Q: The target is a single-stranded DNA-binding protein from Spirochaetia: MANDTNIVVLIGRLTRDSELKYTSGGTAVSRFSIAVNRMKRSGDQREEEVSFFDIVVWGKFAEVLNPYLTRGKQVCVEGELRQSRWEQDGQSRSRVEVVARNLQLLGGGPSSDVDMPSDNRSRERNSSQTASPMQGFPGPEQFDDDIPF

The starting design is a 67-residue minibinder: SPYMSRYEQARRYVAEGLRARGPEGLARALLRYLERRFGFPADLMRKLRAKSAEELIRFFMELYRDQ

Modelled complex:
């Protein structure tokens, strides 16, 4: 019942196409890894360090999004760390995965529709919207078109 | 608000949106949300726009059922 805090947020790019499977109960699960870069300063030099994180997505998100979870796709993952442990040949082994609670597809894949010009899409890229910082708590008397979660 | 699951928040939002805007008004808000929040691509958004308001609301609730 009482849970310790366990929250992670990552932005990274898929290293390969996601694998979609179903449990015996029919629940979808999608698994993939993302590469996350970190720039490190060493005096005046900048070095790149890459980390790889395994992501698990369950349920409707997995089923709906898996066709778009392809190599090079940039995503934002919000979730929690989950550790599993086992023994192999007398040695303890462990793995940490991020279990996604939320997954957002971002632009900038290596060759998706970015190269396909459209007659009017260029006007509608709209980093133009700035979200209100107060949208998380709508009042009960007024319906807010923006969803707070 | 604290400790309310995302599924319960989604249910409350849907109930209030139906009351305030009716099913069609709520559906328009959900379509904007899904595209912005999850970055759904254009072909998926076309499929979602083709749904009835009831079907879209059900889809939205299903996204949060396992959260």
């Amino acid at each position: 019942m009482a849970n310790d805090t366990n929250i992670v947020v990552l932005i990274g790019r898929l290293t390969r196409d996601s694998e979609l499977k179903y449990t015996s109960g029919g629940t979808a699960v999608s698994r993939f890894s993302i590469a996350v870069n970190r720039m490190k300063r060493s005096g005046d030099q900048r070095e790149e360090e890459v980390s790889f994180f395994d992501i698990v997505v369950w349920g409707k998100f997995a089923e709906v999004l898996n066709p778009y979870l392809t190599r090079g796709k940039q995503v934002c993952v919000e979730g929690e760390l989950r550790q599993s442990r086992w023994e192999q040949d007398g040695q303890s082994r462990s793995r940490v995965e991020v279990v996604a609670r939320n997954l957002q597809l971002l632009g900038g894949g290596p060759s998706s529709d970015v190269d396909m010009p459209s007659d009017n899409r260029s006007r509608e890229r709209n980093s133009s919207q700035t979200a209100s910082p107060m949208q998380g708590f709508p009042g009960p008397e007024q319906f807010d078109d923006d969803i707070p979660f | 608000s604290p400790y309310m699951s995302r599924y319960e928040q989604a249910r409350r939002y849907v109930a209030e949106g139906l009351r305030a805007r009716g099913p069609e008004g709520l559906a328009r808000a959900l379509l904007r949300y899904l595209e912005r929040r999850f970055g759904f691509p254009a072909d998926l958004m076309r499929k979602l726009r083709a749904k009835s308001a009831e079907e879209l609301i059900r889809f939205f609730m299903e996204l949060y059922r396992d959260q």

Where do they meet?

A: The binder's third and fourth helices and a nearby loop cover a largely hydrophobic helical patch of target K60, F61, V64, L65 and Y68. Its second helix ends against the target strand spanning N102 to L105, and several side chains hold the target's acidic, aromatic tail, from F143 to F149. All structures and binding changes here are computed predictions, not measurements.

Q: The starting design is the first reference. What about binder replacements Y13R, R21M and P41L?

A: In the first helix, Y13 touches target F143, D144 and I147, and R21 also meets F143; loop residue P41 rests on target Y68. This candidate underperforms badly in silico. No reliable complex emerges, so its contacts are unknown and no single replacement can be blamed.

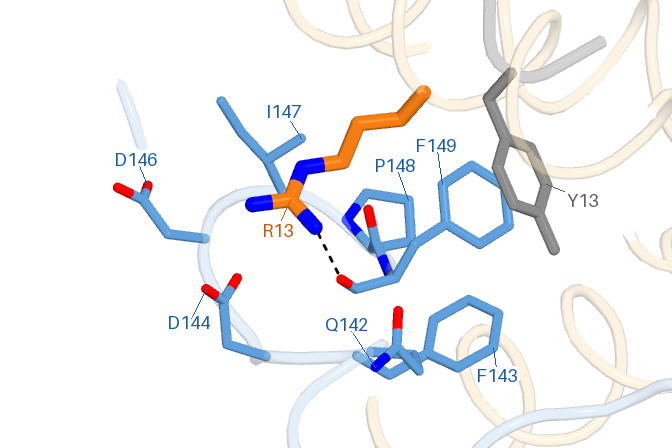
Binder Y13R near target F143, D144 and I147, with the old side chain gray, the new one orange and target residues blue. Each close-up shows one of several predicted models, with close polar atoms joined by dashes; the text counts only contacts that most of the models share.

Q: And Y13Q, R21H and D43Y?

A: The same two tail contacts change, along with third-helix D43, which hydrogen-bonds to target Y68. Binding is predicted to weaken greatly, again without a dependable structure. Both candidates remove binder Y13, so its ring may matter, though neither isolates it.

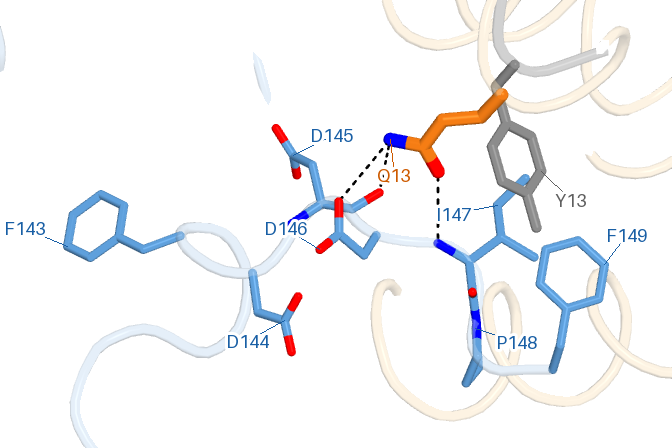
Binder Y13Q near target F143, D144 and I147.

Q: What does F38Q do alone?

A: At the end of the second helix, F38 lies against target F61 and N102 and shares a backbone hydrogen bond with target L105. The candidate outperforms the reference in silico and takes its place.

Glutamine keeps that bond and adds hydrogen bonds to target N102 and the L103 backbone, which may suit the polar strand edge. The binder also shifts: its fourth helix gains contacts with target W58, F61 and V64, and its R6 leaves the like-charged target R101, while some tail contacts go. The benefit could partly reflect this repositioning.

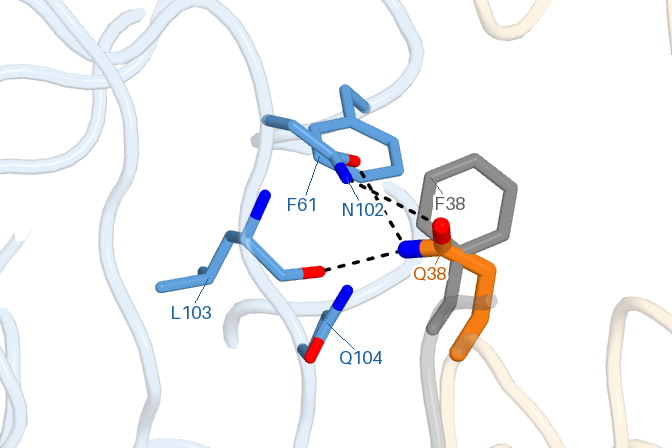
Binder F38Q beside target F61, N102 and L103.

Q: From there, what about R37F, Q38M and F60K?

A: Second-helix R37 grazes target Q104 and P138, Q38 bonds to the strand, and fourth-helix F60 now touches target F137. The combination is predicted to weaken binding. F37 reaches target I147 and M38 covers target F61 and N102, but the new lysine only skims the tail. Putting a charge in place of an aromatic ring may cost hydrophobic packing.

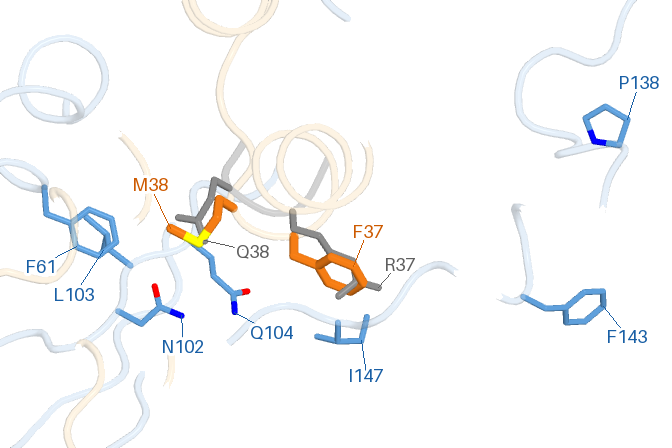
Binder Q38M and R37F with target F61, N102 and I147.

Q: How do E35D, F40I and F60Y fare?

A: Second-helix E35 has no lasting target contact, loop residue F40 sits on target L65, and F60 meets target F137. In silico, the candidate underperforms by a wide margin and cannot be placed reliably. Isoleucine may fit the patch poorly, or aspartate may destabilize the helix.

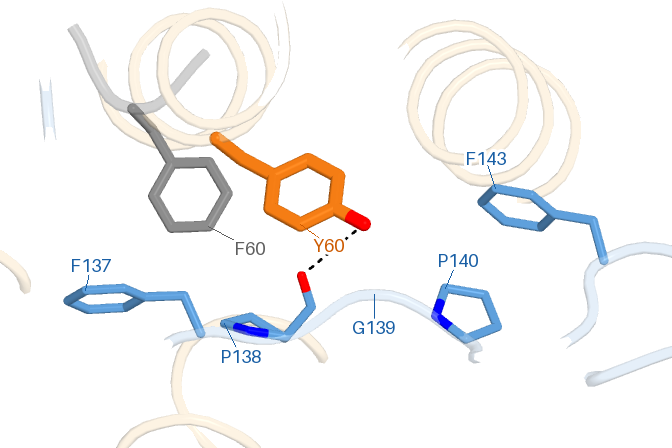
Binder F60Y near target F137 and P138.

Q: What about Y33H, Q38H and A42P?

A: Second-helix Y33 touches target F137 and P138, Q38 bonds to the strand, and third-helix A42 has no consistent partner. Predicted binding is essentially unchanged, so the reference stays. H33 meets target I147, while H38 touches target F61 and keeps the bonds to L103 and L105. Binder R32 gains a salt bridge to target D145, but binder R6 returns toward target R101; gains and losses may cancel.

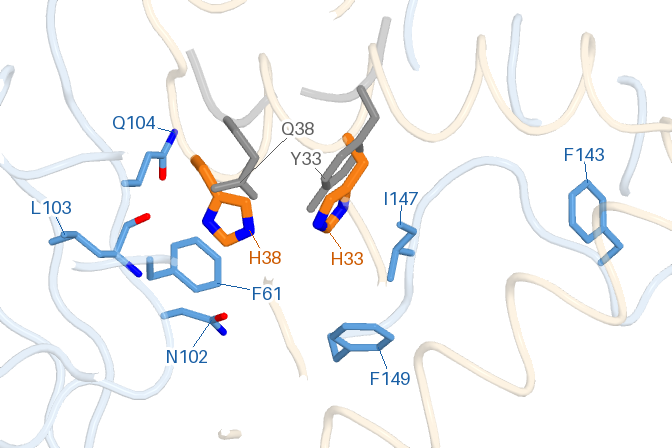
Binder Q38H and Y33H with target F61, L103 and I147.

Q: And Q67W?

A: The binder's terminal Q67 touches target F61 and hydrogen-bonds to the backbone of target W58. The candidate comes out about level in silico and is not kept. Tryptophan spreads across target V57, F61, R101 and N102, but the W58 bond goes, as does that between binder Q38 and target L103. The extra surface perhaps just repays the lost bonds.

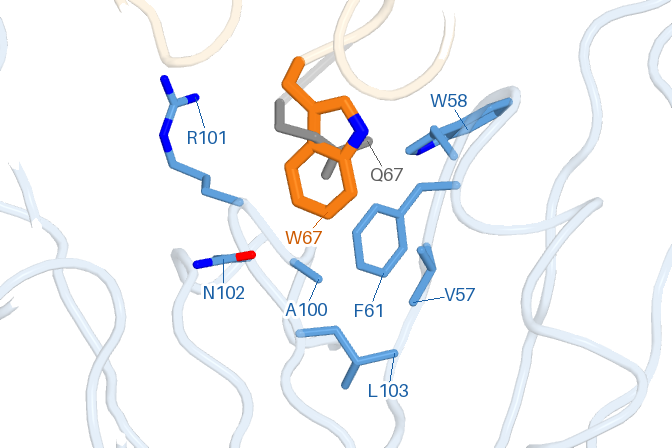
Binder Q67W among target V57, F61, R101 and N102.

Q: What happens with R37E, Q38M and F60Y?

A: R37 brushes target Q104 and P138, Q38 bonds to the strand, and F60 contacts target F137. Together the replacements are predicted to strengthen binding, and all three enter the reference.

E37 makes a backbone hydrogen bond to target Q104, M38 lies against target F61 and N102, and Y60 only grazes target P138. As the binder shifts, its Y64 bonds to target N102 and its L26 meets target F143. Methionine also appears in the candidate with R37F and F60K, so the difference between the two lies at positions 37 and 60, whose effects cannot be separated.

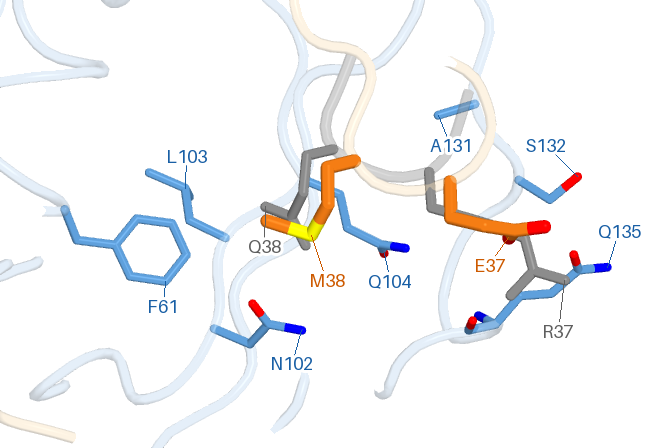
Binder Q38M and R37E beside target F61, N102 and Q104.

Q: What does M38L do?

A: M38 touches target F61 and N102 and pairs its backbone with target L105. Leucine outperforms it in silico, giving a new reference. Only the backbone bond remains at this position. Binder Y33 gains a hydrogen bond to target N102, while binder E37 and L63 lose contacts with target Q104 and V64, respectively. Leucine's own contacts do not explain the gain; it may let the helix settle more favorably.

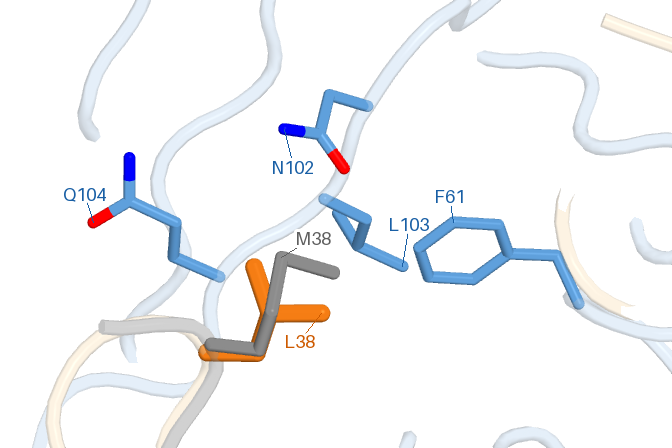
Binder M38L beside target F61 and N102.

Q: How about A29V?

A: A29, in the second helix, lies against target E141. The prediction shows no appreciable change, and alanine stays. Valine merely brushes target F143 in a shifted complex, so its added bulk seems to find little to grip.

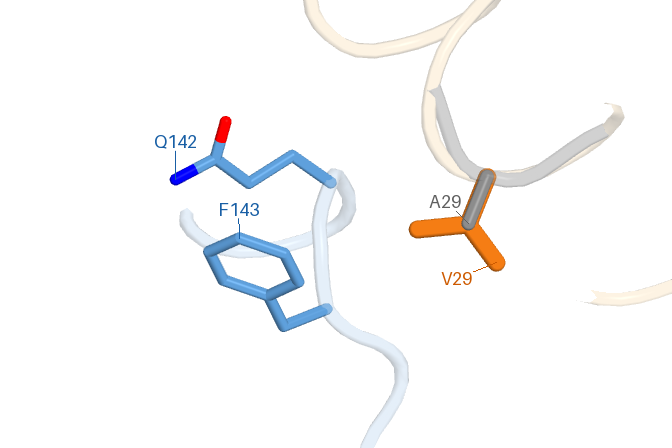
Binder A29V near target Q142 and F143, with the old binder laid onto the new pose.

Q: And L63F?

A: Fourth-helix L63 sits against target K60 and F61. Phenylalanine is predicted to weaken binding sharply. It keeps both partners and adds target V64, so the contacts do not account for the loss. The rigid ring may be too bulky where the helices meet.

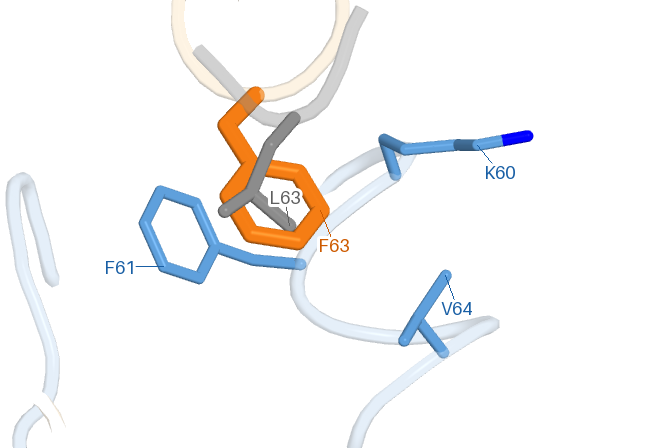
Binder L63F against target K60, F61 and V64.

Q: What about its neighbor, with E62W?

A: E62 forms a salt bridge with target K60. This candidate heavily underperforms the reference in silico. Tryptophan touches target K60 and V64, and the binder adopts a different pose. Hydrophobic contact apparently cannot substitute for a charge pair that may help orient the helix.

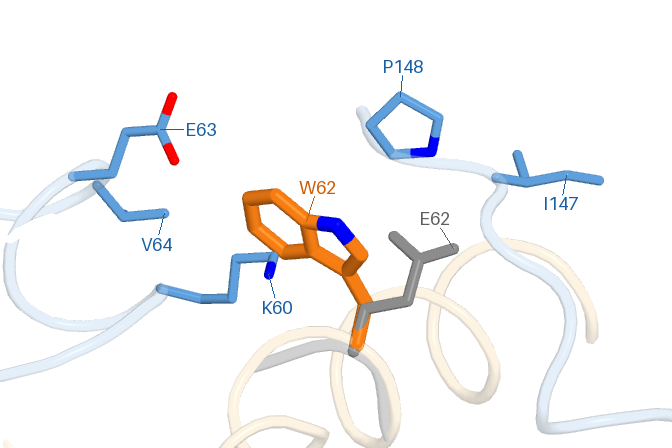
Binder E62W near target K60 and V64, with the old binder laid onto the new pose.

Q: What does D66N do?

A: D66, in the binder's terminal loop, touches target G59. Computed binding holds roughly steady, and the reference is retained. Asparagine lightly contacts target T27, W58 and G59. Binder Q67 loses its hold on target W58 and F61, while binder R6 and Y13 gain tail contacts. The charge at position 66 seems dispensable.

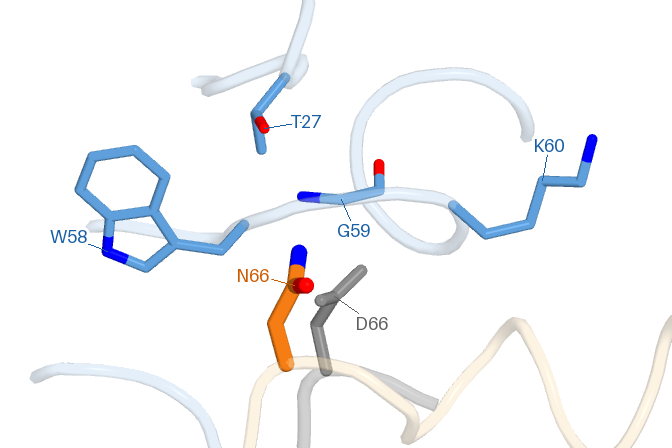
Binder D66N near target T27, W58 and G59.

Q: How do Y33H, L38W and D66L fare?

A: Y33 bonds to target N102 and touches target G139 and P140, L38 pairs with target L105, and D66 meets target G59. Much weaker binding is predicted, with no trustworthy arrangement. Tryptophan could crowd the strand, or histidine could miss the N102 bond, but neither is tested alone.

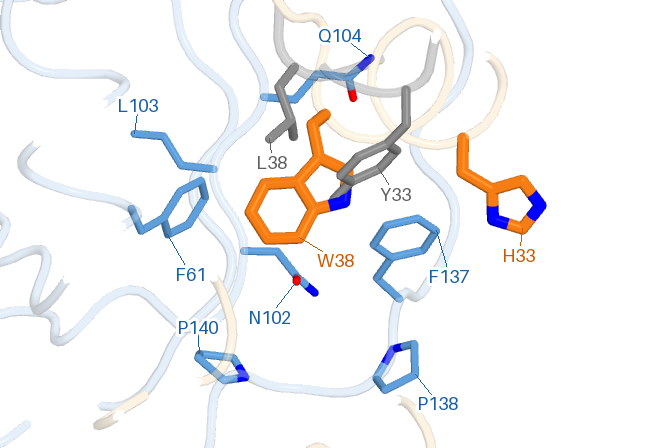
Binder L38W and Y33H with target F61, N102 and P140.

Q: And A20F, F40I and D43Y?

A: First-helix A20 touches target F143, F40 covers target L65, and D43 bonds to target Y68. The candidate underperforms severely in silico, and its placement is uncertain. F40I and D43Y each recur from another strongly disfavored combination, which suggests, without proving, that this patch prefers the original residues.

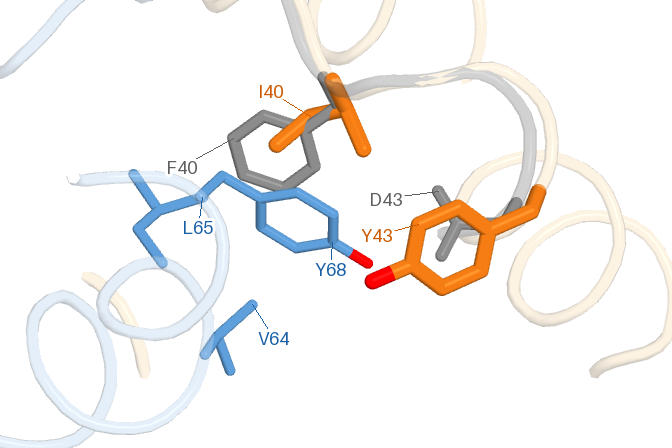
Binder D43Y and F40I near target V64, L65 and Y68, with the variant laid onto the earlier design's pose.

Q: What about G39M?

A: G39, in the loop after the second helix, makes glancing contact with target L105. The replacement is predicted to weaken binding greatly. Methionine reaches target Q104, but the binder shifts, losing the backbone bond from its L38 to target L105 and the bond from its Y33 to target N102. Glycine probably permits a turn that aligns these groups.

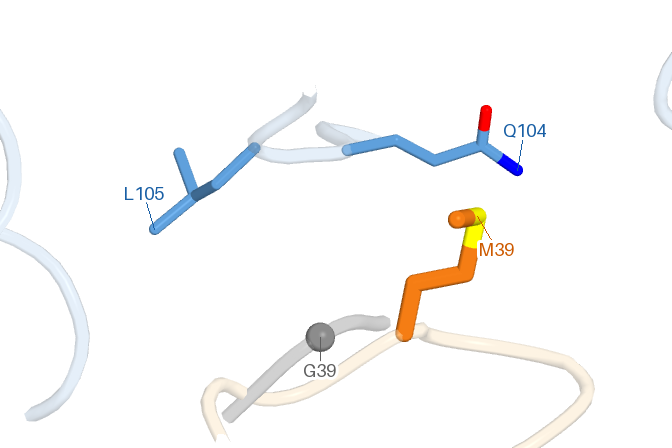
Binder G39M beside target Q104 and L105.

Q: Which design is best overall?

A: The reference carrying R37E, F38L and F60Y, which far outperforms the start in silico and has a confidently predicted interface: SPYMSRYEQARRYVAEGLRARGPEGLARALLRYLERELGFPADLMRKLRAKSAEELIRFYMELYRDQ

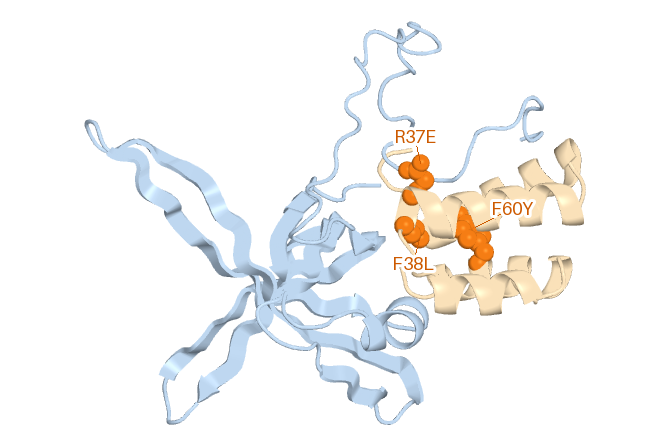
The final complex, with the target pale blue, the binder pale orange and side chains that differ from the start as orange spheres.

Q: What does this target want from a binder?

A: The predictions favor hydrophobic cover of the target's helical patch by binder F40, P41, L44, F59 and L63, flanked by acidic side chains: E62 for target K60 and D43 for target Y68. At the strand, they favor a backbone bond from binder position 38 to target L105, glycine at 39, and tyrosines at 33 and 64 bonding to target N102. At 38, glutamine is preferred to phenylalanine and leucine to methionine; E37 and Y60 are supported only in combination. In the modelled complex, binder Y13, A20 and L26 gather around target F143, while binder R21 and R32 pair with target E141.

The predictions disfavor phenylalanine at binder position 63, tryptophan at 62 and methionine at 39, and less certainly the loss of Y13, R21, F40 or D43. A larger side chain that touches more of this target is not necessarily predicted to bind it more tightly.